Scientist: The target is an HPr domain-containing protein from Oscillospiraceae: MRKEDIPKGIITNMIKAYIRINDLNDIKTLHEAALSCKYDLVVQSVTKILNPKSLMGIFGLGTKKTVSLVAKYDDKRDFLEKFGDLIST

The starting binder is a nanobody: QVQLVESGGGLVQPGGSLRLSCVASGFTFNPNRVYFAGWFRQAPGKEREGLSRIILNYTSRTSYSDSVKGRFTISRDNAKNTVYLQMNSLKPEDTAVYYCARIEIDLENAPPYTYWGQGTQVTVSS

Where do they meet?

Colleague: The binder's CDR2 lies against a target helix, from Lys76 to Asp85. CDR3 pairs with a target strand at Lys16 and, with CDR1, touches the target's terminal Thr89. Numbering is sequential along each chain, with no antibody scheme. All structures and mutation outcomes here come from computational prediction, not measurement.

Scientist: Take Y58Q+R61K. Binder Tyr58 rests against target Lys76, Arg77 and Leu80, while binder Arg61 contacts target Glu81 and forms a salt bridge with Asp85. What happens?

Colleague: Predicted binding is weaker. Lys61 keeps arginine's contacts, but Gln58 reaches only Arg77, although binder Asn57 now touches Leu80. Losing the ring's broad surface is a plausible cause, but the mutations aren't separated.

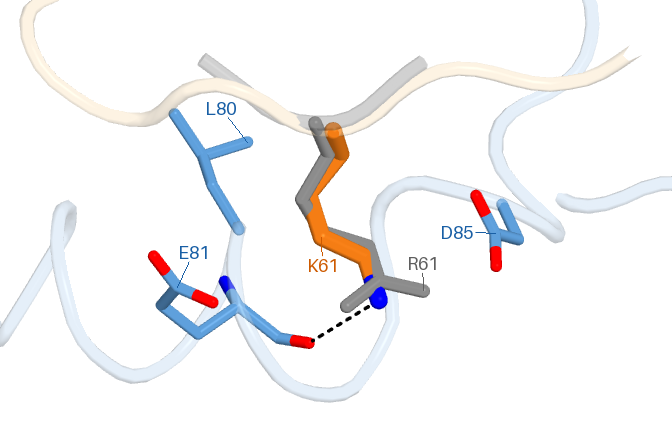
R61K is shown near target Leu80, Glu81 and Asp85, with the old side chain gray, the new one orange and target residues blue. In every panel, a dashed line is a polar contact in that particular model; the text counts only contacts that most of the models share.

Scientist: What about I55T? Binder Ile55 sits against target Leu80.

Colleague: Computed binding goes down sharply, and the variant has no reliable placement on the target. Threonine is smaller and more polar, so it probably covers the leucine less well.

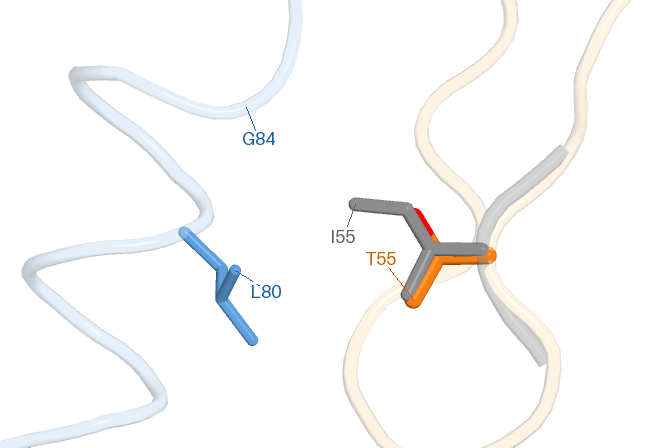
I55T is overlaid on the earlier pose, beside target Leu80 and Gly84.

Scientist: F36Y+R61N changes binder Phe36, which touches target Ile87 and Thr89, and the arginine paired with target Asp85. How does it fare?

Colleague: It ranks far lower, and its docking is too uncertain to read contacts from. Asparagine cannot form the salt bridge, and tyrosine's hydroxyl may crowd the interface; either could be responsible.

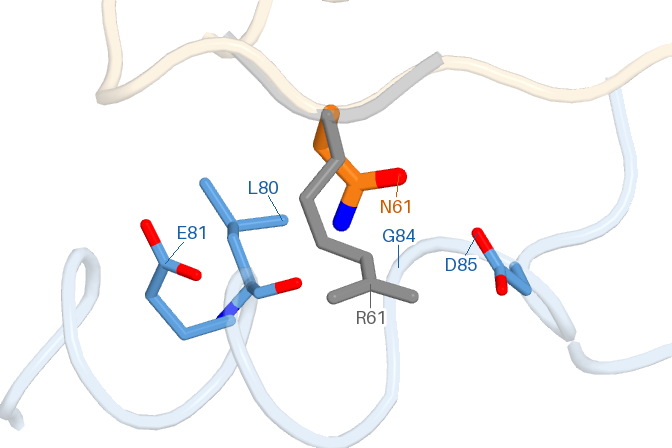
R61N is overlaid on the earlier pose, near target Leu80, Glu81, Gly84 and Asp85.

Scientist: Binder Ile103 also touches target Thr89. What does I103N do?

Colleague: Predicted binding is about the same, so isoleucine stays. Asn103 still meets Thr89, while some hydrogen bonds elsewhere shift or disappear. This contact apparently doesn't require a hydrophobic side chain.

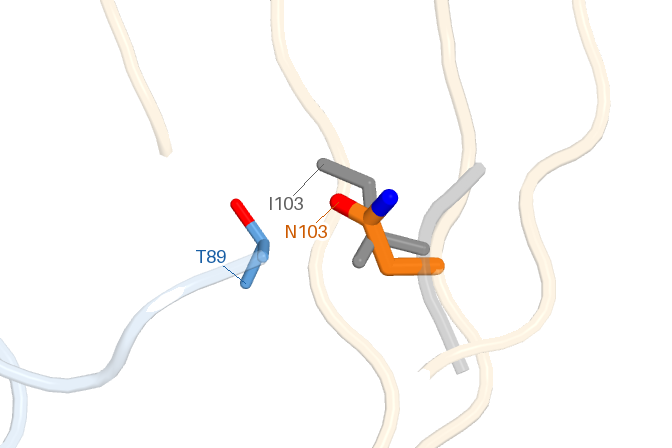
I103N appears beside target Thr89, with the old binder laid onto the new pose.

Scientist: Consider Y58W+N109S. Binder Tyr58 covers the helix, and binder Asn109 hydrogen-bonds with target Lys16, Tyr18 and Ser68.

Colleague: The pair is computed to be strongly unfavorable. Trp58 covers the same residues but loses a backbone hydrogen bond to target Arg77. Ser109 only grazes Tyr18, and binder Glu108 loses its backbone bond to Lys16. Loosened strand pairing may contribute, as may the bulkier ring.

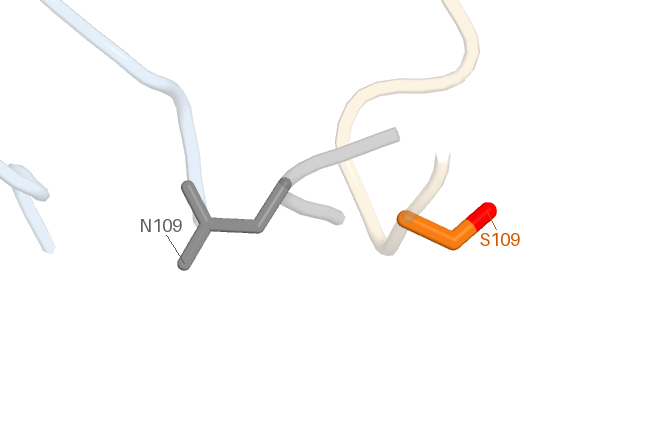
N109S is shown with the old binder laid onto the new pose.

Scientist: And L107E? Binder Leu107 lies against target Ile15 and Lys76, and its backbone pairs with target Lys16.

Colleague: Predicted binding is much weaker, with no dependable bound arrangement. Despite the nearby lysines, this spot seems to need a nonpolar side chain, since partly burying a carboxylate is costly.

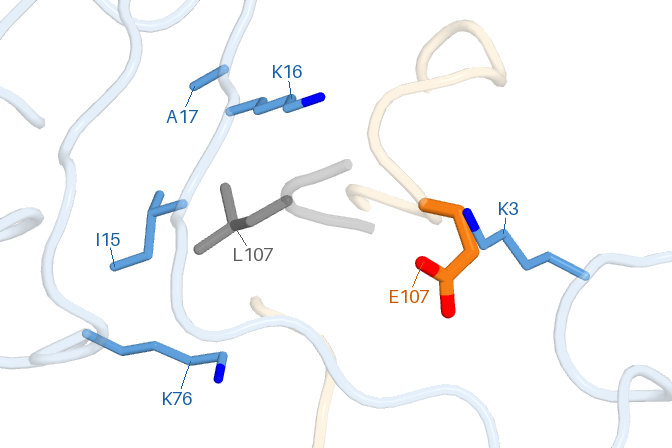
L107E is overlaid on the earlier pose, among target Lys3, Ile15, Lys16, Ala17 and Lys76.

Scientist: T28H changes a CDR1 threonine with no consistent target contact. What follows?

Colleague: Computed binding hardly moves, and the mutation isn't kept. His28 makes no lasting contact either, which suggests it lies outside the working interface.

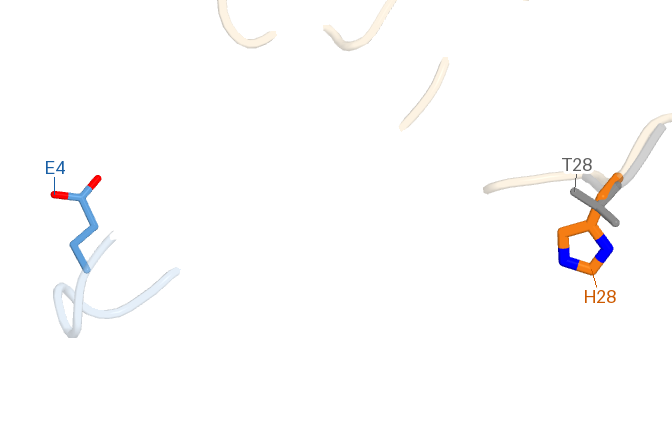
T28H is shown with target Glu4.

Scientist: How about T59R+Y113K? Binder Thr59 touches target Leu80 and hydrogen-bonds to Glu81, while binder Tyr113 leans on target Arg2.

Colleague: This variant ranks far lower and cannot be placed with confidence. Arginine may be too large for threonine's spot, and Lys113 could repel Arg2, but neither effect is isolated.

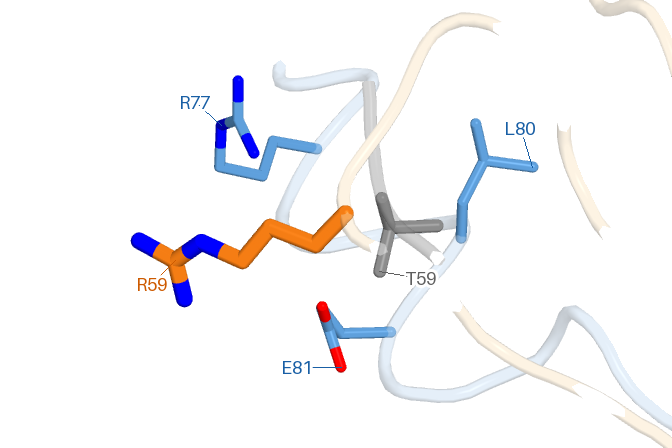
T59R is overlaid on the earlier pose, near target Arg77, Leu80 and Glu81.

Scientist: Y58D+R61Y replaces the binder's ring on the helix and its partner for target Asp85. What is predicted?

Colleague: Computed binding goes down steeply, leaving the pose uncertain. Aspartate would put a charge near target Leu80, and tyrosine cannot supply a salt bridge, so both may hurt. The start is still the best design so far.

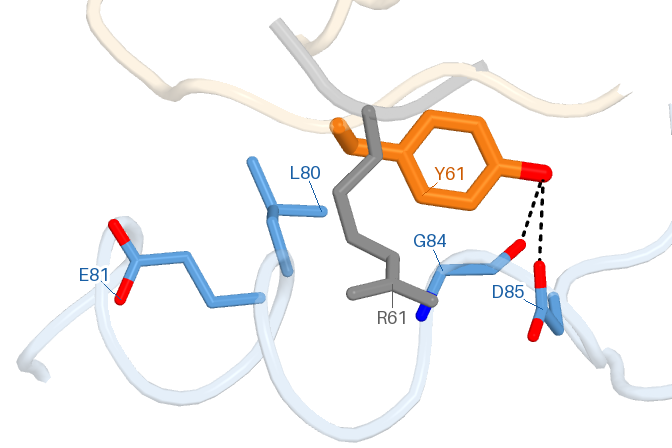
R61Y is shown with target Leu80, Glu81, Gly84 and Asp85.

Scientist: What of R61K+E108T? Binder Arg61 contacts target Glu81 and Asp85, and binder Glu108 pairs backbone to backbone with target Lys16.

Colleague: Predicted binding is stronger, and this becomes the best design so far. Lys61 keeps the salt bridge and now also lies against Asp85, though it loses the hydrogen bond to Glu81's backbone. Thr108 keeps the backbone pairing. Threonine's preference for extended conformations might help, or lysine might fit better; the credit belongs to the pair.

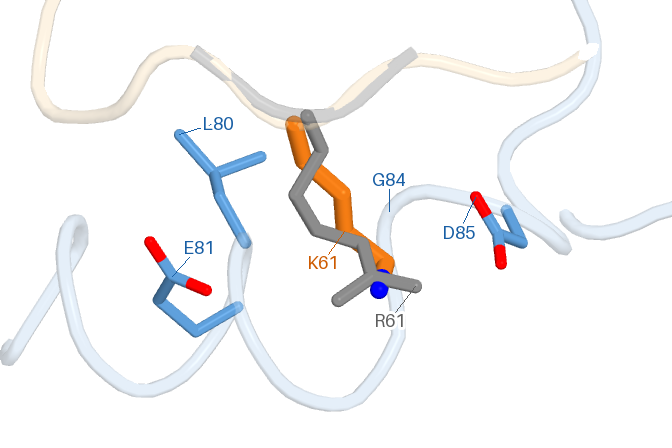
R61K is shown with target Leu80, Glu81, Gly84 and Asp85.

Scientist: From there, T108D alters the binder threonine paired with target Lys16. Does that matter?

Colleague: It ranks about level, so threonine remains. Asp108 makes the same backbone bond and gains no salt bridge. That suggests the backbone matters more here than threonine's shape.

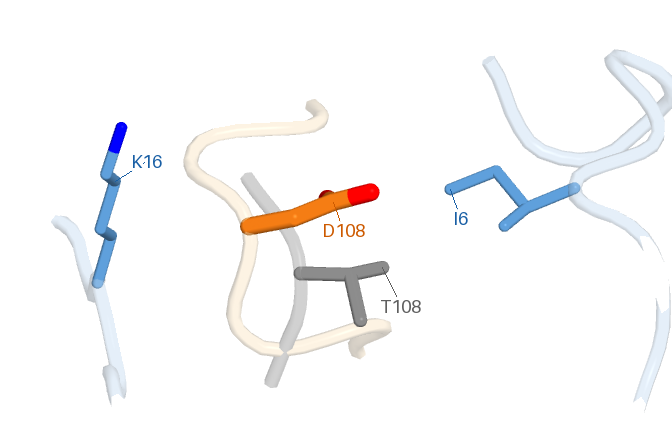
T108D is shown near target Ile6 and Lys16.

Scientist: Binder Ala110 just brushes target Tyr18. What happens with A110G?

Colleague: Predicted binding is essentially unchanged, and the variant is set aside. Gly110 has no persistent contact, binder Asn109 loses its bond to Tyr18, and binder Pro112 leaves target Thr89. Those contacts may contribute little.

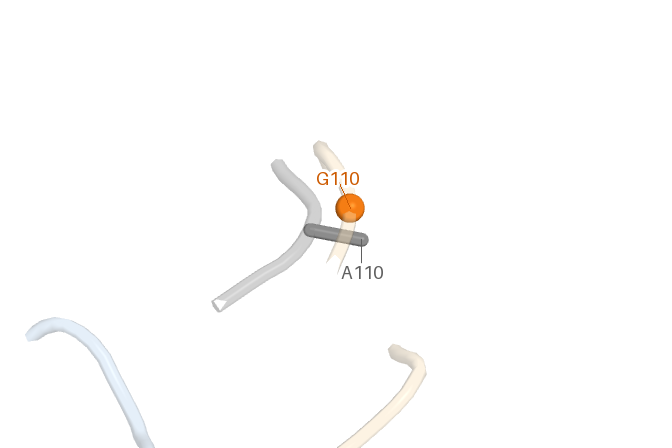
The binder's A110G mutation is shown close up.

Scientist: L107F+T108A changes two binder residues that pair with target Lys16, the leucine also touching Ile15 and Lys76. How does it compare?

Colleague: Computed binding holds about steady, so neither is kept. Phe107 additionally reaches target Ala17, Phe79, Leu80 and Ile87. However, Ala108 loses its backbone bond, and binder Arg53 loses one to target Asp85. Extra hydrophobic contact may be offset by those losses.

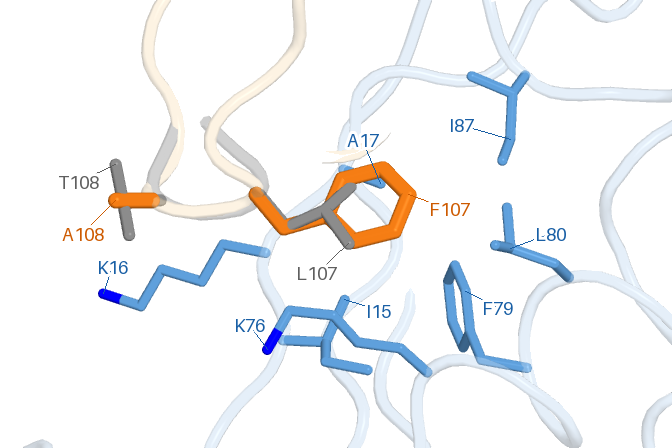
L107F+T108A is shown among target Ile15, Lys16, Ala17, Lys76, Phe79, Leu80 and Ile87.

Scientist: And R53K+I55L? Binder Arg53 hydrogen-bonds to target Thr89 and the backbones of Gly84, Asp85 and Ile87. Binder Ile55 touches target Leu80.

Colleague: That is computed to be unfavorable. Leu55 still meets Leu80, but Lys53 keeps only the bonds to Ile87 and Thr89. Arginine's broad guanidinium group can span several carbonyls at a helix end, which lysine probably cannot match, though leucine's different shape may also matter.

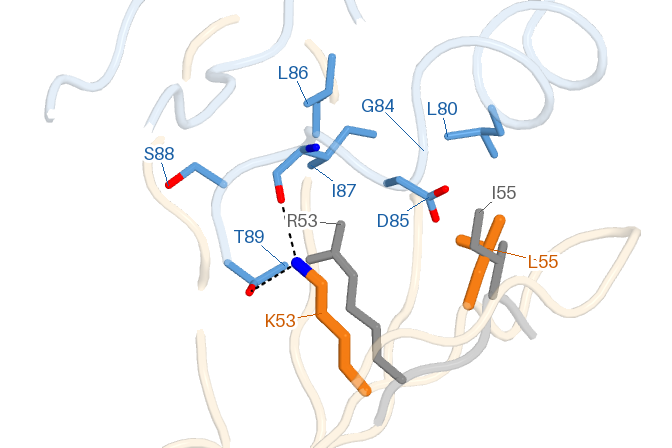
R53K+I55L is shown with target Leu80 and Gly84 through Thr89.

Scientist: In the best design so far, binder Asn109 touches target Lys16 and hydrogen-bonds to Tyr18 and Ser68. What does N109I do?

Colleague: Predicted binding is weaker. Ile109 retains only a glancing contact with Tyr18. A bulky side chain with no polar group probably suits this spot poorly.

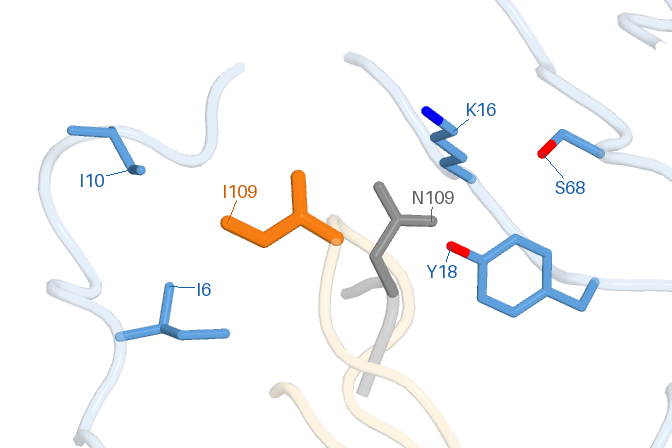
N109I is shown with target Ile6, Ile10, Lys16, Tyr18 and Ser68.

Scientist: Consider A110G+P112K. Binder Ala110 skims target Tyr18, and binder Pro112 rests on target Thr89.

Colleague: Computed binding goes up, and both mutations carry forward. Lys112 keeps the contact with Thr89 and adds a hydrogen bond to its backbone. Gly110 has no regular partner, binder Ile55 leaves target Leu80, and binder Asn109 loses its bond to Tyr18. Since A110G alone changed little, lysine is the likely contributor, perhaps helped by glycine's flexibility. Its positive charge should suit the target's C-terminus.

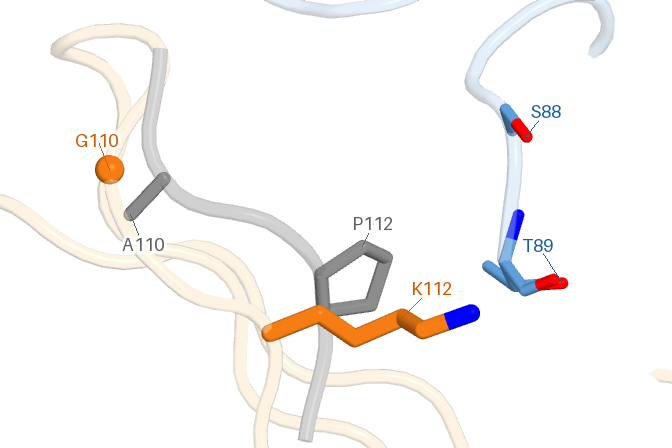
A110G+P112K is shown beside target Ser88 and Thr89.

Scientist: Between those positions, binder Pro111 has no stable target contact. What about P111E?

Colleague: The variant ranks higher and becomes the best design so far. Glu111 has no stable contact either, but binder Gly110 now pairs with the backbone of target Lys16. Removing proline's constraint may let the loop settle against the strand. The contacts show no direct role for the new charge.

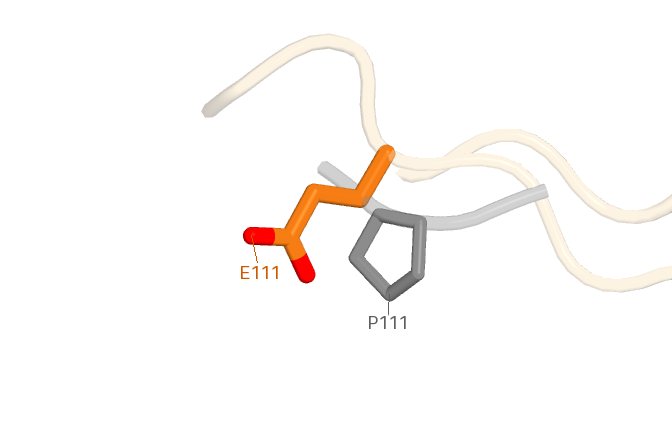
The binder's P111E mutation is shown close up.

Scientist: In this loop, binder Asn109 now only brushes target Lys16 and Tyr18. How does N109T fare?

Colleague: There is little change in predicted binding, so asparagine stays. Thr109 makes the same faint contacts. A small polar residue may suffice, or the position may matter less in the altered loop.

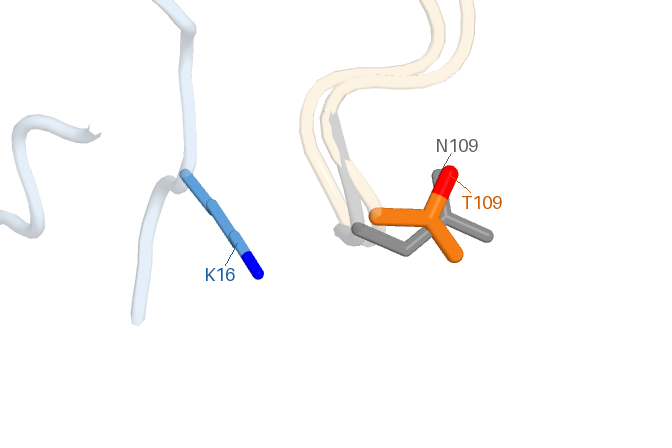
N109T is shown beside target Lys16.

Scientist: Which design is best overall?

Colleague: The one carrying R61K+E108T+A110G+P111E+P112K ranks far higher than the start and has a confidently predicted interface. Its sequence is: QVQLVESGGGLVQPGGSLRLSCVASGFTFNPNRVYFAGWFRQAPGKEREGLSRIILNYTSKTSYSDSVKGRFTISRDNAKNTVYLQMNSLKPEDTAVYYCARIEIDLTNGEKYTYWGQGTQVTVSS

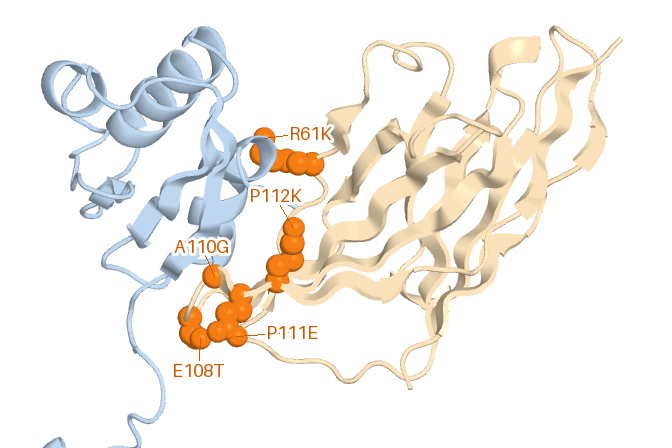
The whole final complex shows the target in pale blue, the binder in pale orange and side chains that differ from the start as orange spheres.

Scientist: What does this target want from a binder?

Colleague: Along the helix, the predictions favor covering target Leu80 with binder Val34, an aromatic Tyr58 and a compact Thr59. They favor a positive residue at binder position 61 for target Asp85, and binder Arg53 for the carbonyls at the helix end. At the target's tail, binder Phe36 and Ile103 supply surface contact, while Lys112 adds a hydrogen bond.

On the strand, they favor a hydrophobic residue at binder position 107 and backbone pairing with target Lys16, best achieved here with Gly110, Glu111 and Lys112 in the loop. Binder positions 28, 103 and 108 show some tolerance.

The predictions argue against a negative charge at binder position 107, a small polar residue at 55 and, in the proline-containing loop, isoleucine at 109. Replacing binder Phe36, Arg53, Tyr58, Thr59 or Tyr113, or removing the charge at 61, also looks risky, though that evidence comes only from paired mutations.